# Mutating an antibody Fv against an endospore appendage

The target is the S-Ena type endospore appendage of Bacillus wiedmannii.

Target sequence: MCNSESYLNNCCPESEIIQEEFCGHFNYNVIPEGFYVIFAVAVADTSYISGTFEIFNSDSSVGNATVEILGIPNTNMIVQPGVSGTRTVTRPTAFTIRVPPNTSGTYCITLYKRISA

Starting Fv, numbered sequentially along each chain: VH: EVQLQESGPSLVKPSQTLSLTCSVTGDSKLGGDASWIRKFPGNKLEYMGYITFLGNTVYHPSLKSRISITRDTSKNQHYLQLSSVTTEDTATYYCANDYGVYWGEGTLVTVSA VL: DIVLTQSPATLSVTPGDSVSLSCRASQSVKKTLHWYQQKSHESPRLLIKYSSISHSGIPSRFSGSGSGTDFTLSINSVETEDFGMYFCQQEYDEHATFGGGTKLEIK

Predicted complex (target, then binder):
Amino acid sequence: MCNSESYLNNCCPESEIIQEEFCGHFNYNVIPEGFYVIFAVAVADTSYISGTFEIFNSDSSVGNATVEILGIPNTNMIVQPGVSGTRTVTRPTAFTIRVPPNTSGTYCITLYKRISA
Amino acid sequence: EVQLQESGPSLVKPSQTLSLTCSVTGDSKLGGDASWIRKFPGNKLEYMGYITFLGNTVYHPSLKSRISITRDTSKNQHYLQLSSVTTEDTATYYCANDYGVYWGEGTLVTVSA
Amino acid sequence: DIVLTQSPATLSVTPGDSVSLSCRASQSVKKTLHWYQQKSHESPRLLIKYSSISHSGIPSRFSGSGSGTDFTLSINSVETEDFGMYFCQQEYDEHATFGGGTKLEIK
């Protein structure tokens, strides 16, 4: 148990928060609509504290990029051609993108994960 | 082959809640929305709303205070509830999947006393 | 809401004629507009997605064009099975809407 008179570097082991960042593309050209699972965690994983999800849909795209994020709150976002969308949720568990043919763009996700000893 | 079938009462009294079930058989594509559309007398179509594979819902603004769309993936069913119905809710109700590729046969629901 | 206005309301033609059906949006939907056919006592059938992309199995006599606010469904050499209602639908914003429809009927 830690107290105010304990030495600073001898307190309880603190949990550590790490940042993870993933960026990528989607470029879907021909076949039935593309469905991308960018991020998902196993059942009951609560180690992810928050996440920021950024999407850009190219102006040359034919259709919308449909984004879903499971978290607090659950988020459904339409990103039209030439538009950027950004959402931050707590306790994220999934991030998916669905696109029609001839639709391209980029995404970046920034996640904060708690690591404990 | 994917098949959709609506089921529920064909007659509902005003002020009650309309409840319909869409049963899906066959191999439905992942990532498709599960949606409800209705066709009024006079051939006007209204897109009521949808529930995504991950469970997010989007409802038409005119209905958002009265509508609920839910899903039971273990039964391959999705459901429509429309509360506080009036005679203006008389319509043929369709369920649809896979971005409008698959439609049910439709079920006529009449709201009258 | 994005309003879709279809014209004409009714189009009477003889089999073999070629026709164009119009759909006009109240604001730009870019190319996010779809066309459906509905015959009497049947469910809607998807014809064209994203203004001009034919759905699998749709006869080549059906074609779509347009972008922004003005869209056209063309039927080259109408056949007897083509008579019925035609609807446009937008999915540009999250609240999809349908047009009022065009009835294609035999003259």

All structures and effects of mutations here are computed, not measured.

## Round 1

The backbone of heavy G31, in CDR-H1, hydrogen-bonds to target R98. How does heavy G31→Y affect complex formation?

Prediction: Complex formation is essentially unaffected, so the starting Fv remains the working design. The tyrosine rests against target F35, but the backbone bond is gone. The gain and loss may cancel.

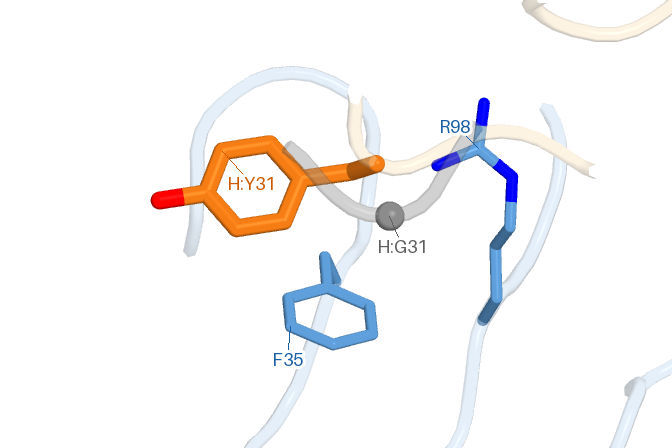
Heavy G31→Y near target F35 and R98, with the old side chain gray, the new one orange and target residues blue. Throughout, dashed lines are the polar contacts of just the one model drawn; a bond that most other predictions lack is treated as absent in the text.

## Round 2

Heavy F53, in CDR-H2, grazes target E68. Light Y50, in CDR-L2, hydrogen-bonds to target E33 and lies against V62, G63 and P100. Should you expect heavy F53→V with light Y50→W to boost binding?

Prediction: No, expect little change, and neither is kept. The valine makes no lasting contact, while the tryptophan meets target P100 and P101. Light K31 gains a backbone hydrogen bond with target V62, and light I53 reaches target P101. Possible repulsion between light E91 and target E33, now close together, may help offset these gains.

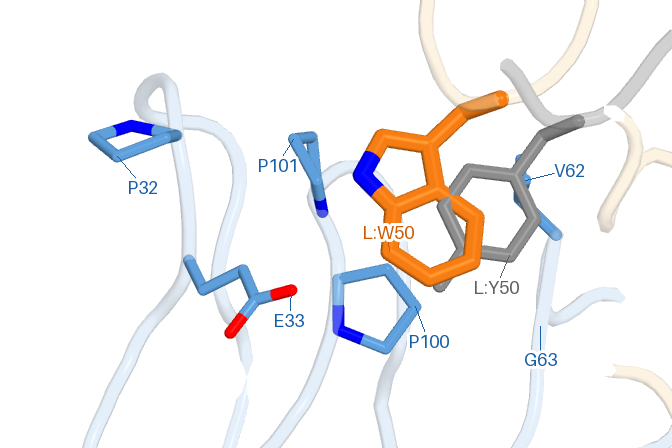
Light Y50→W with target P32, E33, V62, G63, P100 and P101.

## Round 3

Light Y50 contacts target E33, V62, G63 and P100, while light E91, in CDR-L3, makes a backbone hydrogen bond to target N64. What is the binding outcome of light Y50→K with light E91→L?

Prediction: Severely impaired binding, and both are discarded. The variant cannot be placed reliably on the target. Trading a broad ring for a flexible, charged chain could undermine packing, but either mutation may be responsible.

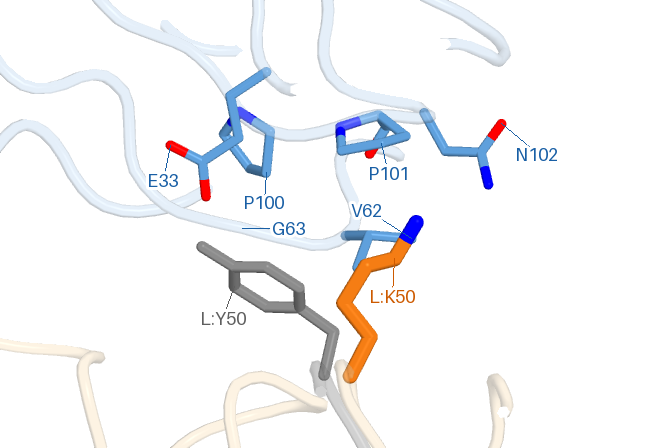
Light Y50→K, laid onto the working design's pose, with target E33, V62, G63, P100, P101 and N102.

## Round 4

Heavy F53 makes only glancing contact with target E68. What's the binding verdict on heavy F53→Y?

Prediction: Indifferent, with no real change, so the phenylalanine stays. The tyrosine leans on target F35, but this pairing of aromatic rings apparently adds little.

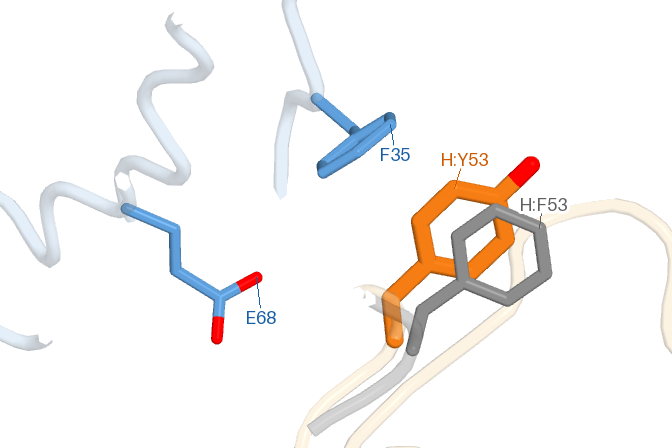
Heavy F53→Y with target F35 and E68.

## Round 5

Light K30, in CDR-L1, forms a salt bridge with target D59. What does light K30→L do to complex formation?

Prediction: It leaves complex formation about the same and is not kept. The leucine trades the salt bridge for contact with target P81, and heavy L54 reaches target A94. Hydrogen bonds rearrange at heavy N56 and light Y92, and light E91 loses its bond to target N64. New nonpolar packing may compensate for the polar losses.

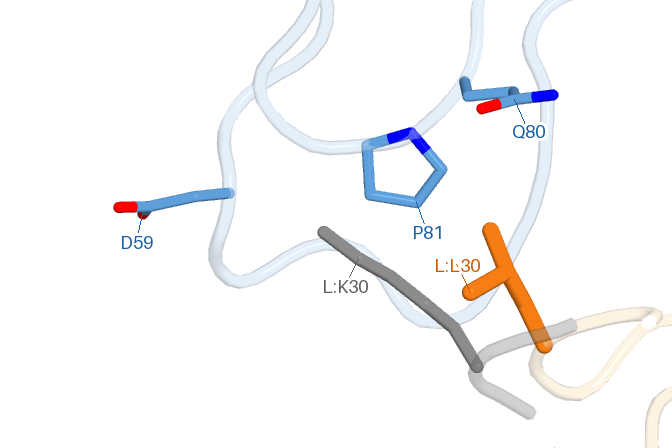
Light K30→L with target D59, Q80 and P81.

## Round 6

Heavy G31 bonds through its backbone to target R98, and light Y50 hydrogen-bonds to target E33. Should you expect heavy G31→A with light Y50→F to boost binding?

Prediction: No, expect much the same binding, and the working design stands. The alanine only brushes target R98. The phenylalanine lacks the hydroxyl that bonds to target E33 but still covers V62, G63 and P100, suggesting that the ring matters more in this design.

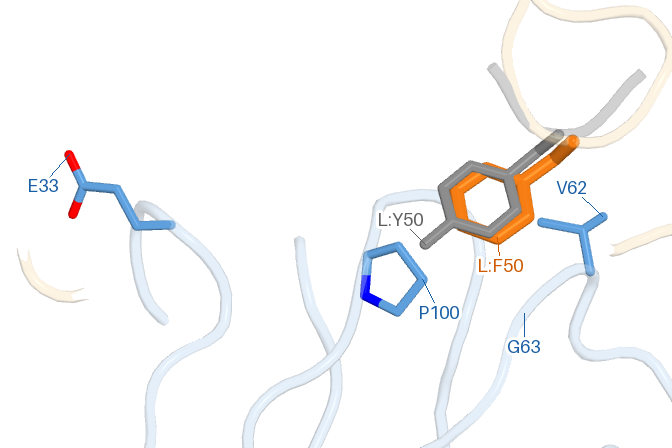
Light Y50→F with target E33, V62, G63 and P100.

## Round 7

Heavy L54, in CDR-H2, sits against target strand residues E68 and L70. The ring of light Y50 covers target loop residues V62, G63 and P100. How would you characterise binding after heavy L54→P with light Y50→H?

Prediction: Greatly impaired binding, so neither is kept. No dependable arrangement of the complex emerges. Proline may distort its loop, and histidine may be too small and polar for its patch, but their effects cannot be separated.

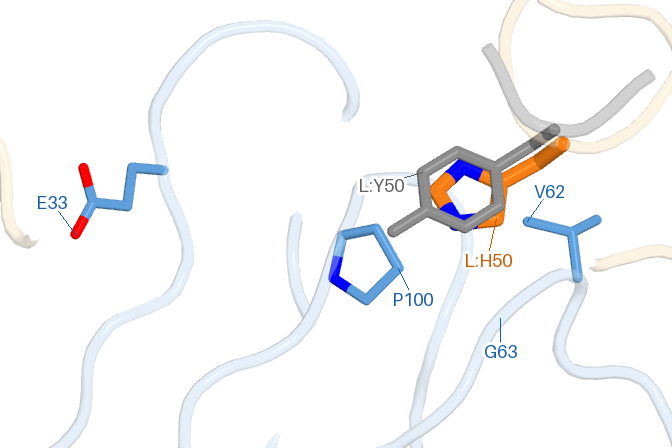
Light Y50→H with target E33, V62, G63 and P100.

## Round 8

Heavy G31 contributes a backbone hydrogen bond to target R98. What's the binding verdict on heavy G31→A alone?

Prediction: Indifferent, and the glycine stays. The alanine has no persistent contact with the target. As in round 1, the backbone bond appears dispensable.

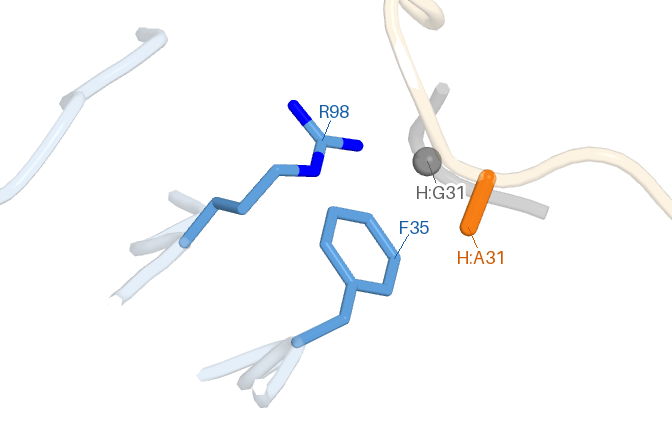
Heavy G31→A with target F35 and R98.

## Round 9

Light D93, in CDR-L3, just reaches target Q80. How does light D93→L affect complex formation?

Prediction: Complex formation is largely unaffected, and the mutation is dropped. The leucine finds no stable partner, which probably leaves its hydrophobic surface unused. Elsewhere, light E94 settles against target I78, and light E91 nears the similarly charged target E33.

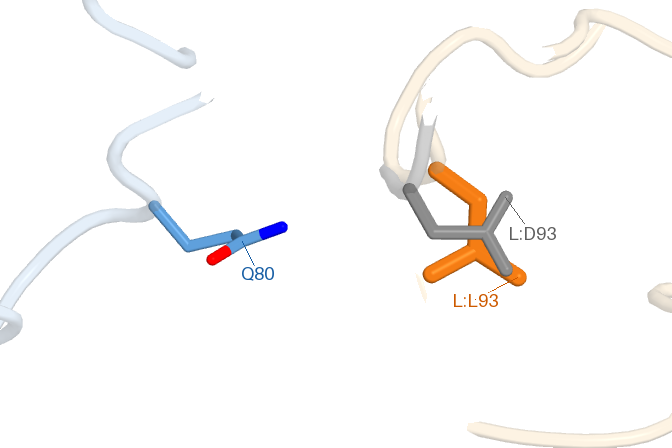
Light D93→L with target Q80.

## Round 10

Light E94, also in CDR-L3, skims target I78. Should you expect light E94→G to boost binding?

Prediction: No, expect no real change, so the glutamate stays. Glycine makes similarly marginal contact with target I78, suggesting that this side chain contributes little.

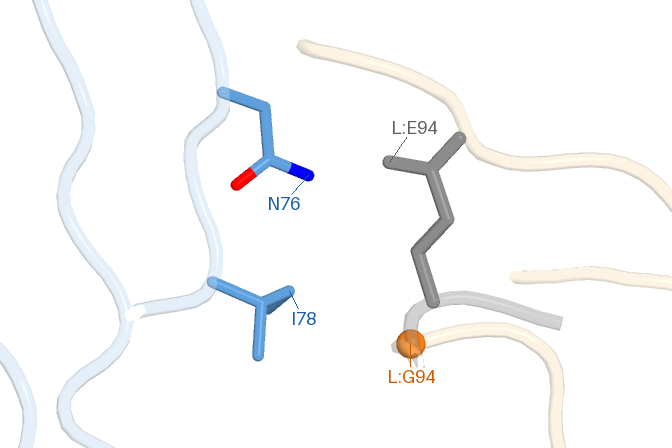
Light E94→G with target N76 and I78.

## Round 11

Heavy N56, in CDR-H2, lies against target N74 and N76 and hydrogen-bonds to the backbone of T75. Light Y50 contacts target E33, V62, G63 and P100. What is the binding outcome of heavy N56→L with light Y50→V?

Prediction: Sharply impaired binding, and both are set aside. The modelled complex is too uncertain to reveal contacts. Leucine cannot reproduce the amide's hydrogen bonding, and valine covers less surface than a ring, so either loss or both could be the cause.

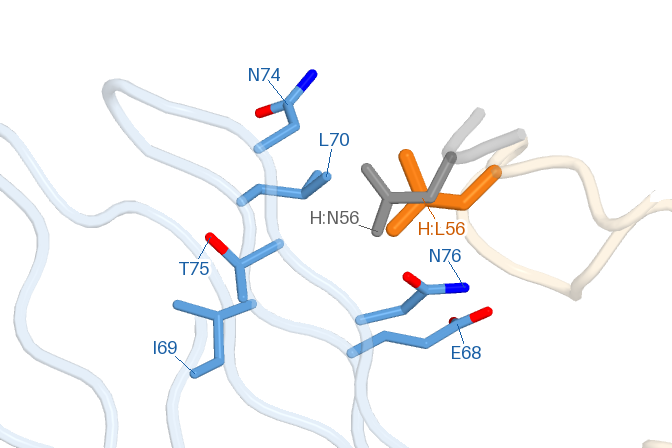
Heavy N56→L with target E68, I69, L70, N74, T75 and N76.

## Round 12

Heavy D33, in CDR-H1, has no consistent contact with the target. What's the binding verdict on heavy D33→E?

Prediction: Favourable, with stronger binding, and this becomes the working design. The longer acid makes no consistent contact either, but interactions around target R98 change. Light E91 gains a salt bridge to that arginine and light Y50 a hydrogen bond, although the positive light K49 also comes close to it. Heavy Y99 loses its hydrogen bond to target R98 and its packing against target E33.

The benefit may come indirectly from better pairing of the arginine. The contacts do not show how the mutation brings this about.

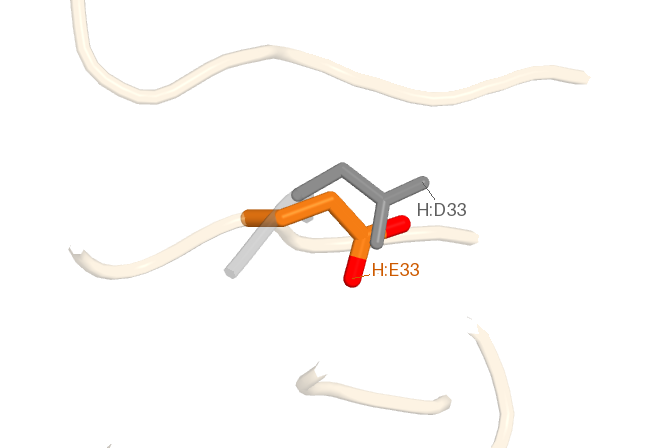
Heavy D33→E, with no target residue close enough to be drawn.

## Round 13

In the working design, heavy L30, in CDR-H1, rests on target E33. Light Y50 hydrogen-bonds to target E33 and R98 and covers V62, G63, P100 and P101. What does heavy L30→P with light Y50→F do to complex formation?

Prediction: Complex formation is disfavoured, and neither is kept. The proline loses steady contact, and the phenylalanine retains only target V62 and P100. Light K49 is no longer near target R98, but any relief from repulsion seems insufficient.

Light Y50→F is tolerated in round 6, so the proline may be responsible, or the hydroxyl may matter more now that it engages target R98.

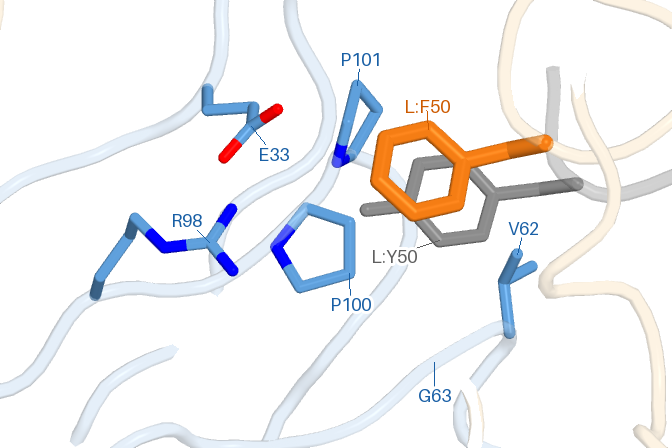
Light Y50→F with target E33, V62, G63, R98, P100 and P101.

## Round 14

Heavy F53 now lies against target F35. Should you expect heavy F53→Y to boost binding in this setting?

Prediction: No, expect about the same binding, and the working design is unchanged. The tyrosine keeps target F35 and adds T96, which heavy L54 also reaches. As in round 4, the extra contact appears to be worth little by itself.

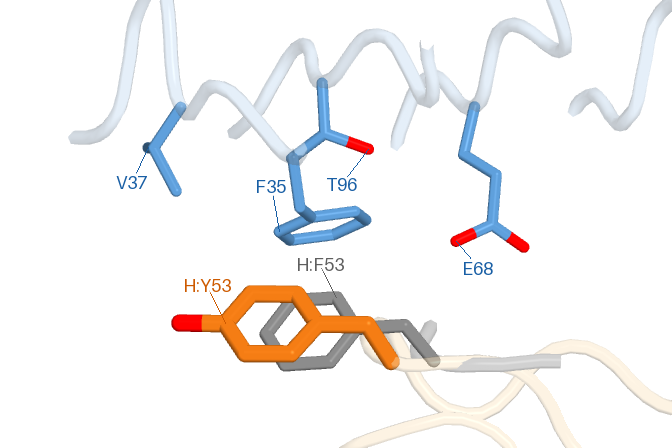
Heavy F53→Y with target F35, V37, E68 and T96.

## Round 15

Heavy T52, in CDR-H2, touches and hydrogen-bonds to target E68, while heavy F53 meets target F35. What's the binding verdict on heavy T52→L with heavy F53→Y?

Prediction: Favourable, with much stronger binding, and both join the working design. The leucine gives up the threonine's hydrogen bond but spans target T66, E68 and N76. The tyrosine lies against target F35 and T96. The backbones of heavy Y53 and G55 now hydrogen-bond to target E68, and heavy L54 adds contact with target A94 and T96.

Leucine may seat the loop more snugly on the target's strands, letting backbone groups satisfy the glutamate. Because heavy F53→Y alone changes little, heavy T52→L probably drives the gain, though it may need the tyrosine beside it.

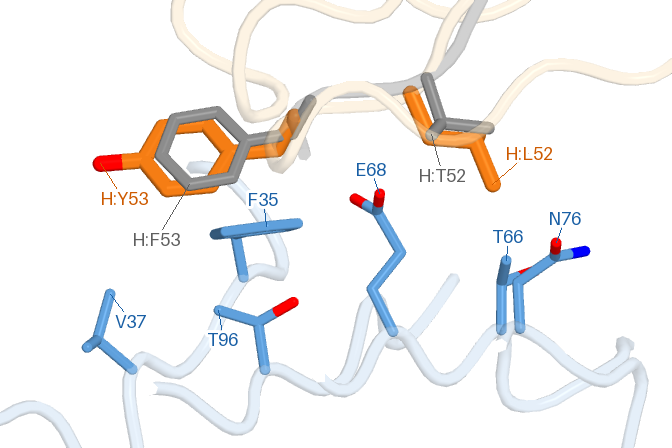
Heavy T52→L and F53→Y with target F35, V37, T66, E68, N76 and T96.

## What this target wants from a binder

The best design carries heavy D33→E, T52→L and F53→Y, and is predicted to bind far better than the starting Fv.

Final sequence: VH: EVQLQESGPSLVKPSQTLSLTCSVTGDSKLGGEASWIRKFPGNKLEYMGYILYLGNTVYHPSLKSRISITRDTSKNQHYLQLSSVTTEDTATYYCANDYGVYWGEGTLVTVSA VL: DIVLTQSPATLSVTPGDSVSLSCRASQSVKKTLHWYQQKSHESPRLLIKYSSISHSGIPSRFSGSGSGTDFTLSINSVETEDFGMYFCQQEYDEHATFGGGTKLEIK

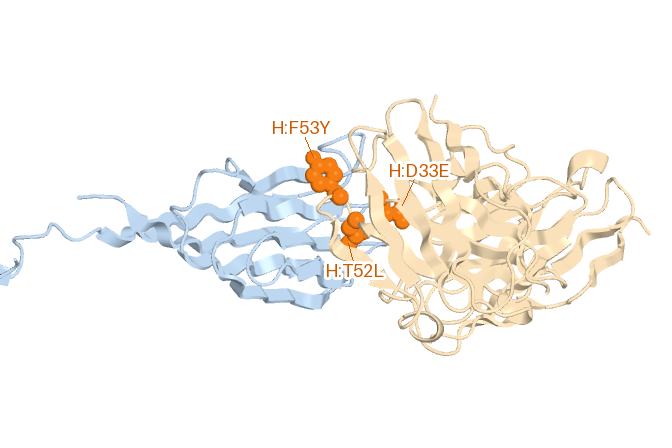
The final complex, with the target pale blue, the binder pale orange and side chains that differ from the start as orange spheres.

On the target's strands, the predictions favour a CDR-H2 that combines hydrophobic packing with backbone hydrogen bonds to target E68. That means leucines at heavy 52 and 54, an aromatic ring at heavy 53 against target F35 and T96, and the polar heavy N56 bonding to target E68 and T75.

Around target R98, they favour an acid at light 91 and a tyrosine at light 50, whose ring also covers the target loops at V62 and P100. Glutamate at heavy 33 appears to support this arrangement indirectly.

The substitutions tried at heavy 31 and light 30, 93 and 94 offer no predicted gain. The predictions argue against lysine, histidine or valine at light 50, proline at heavy 30 or 54, and leucine at heavy 56 or light 91. Each of these unfavourable changes appears only in a pair, so its individual cost remains uncertain.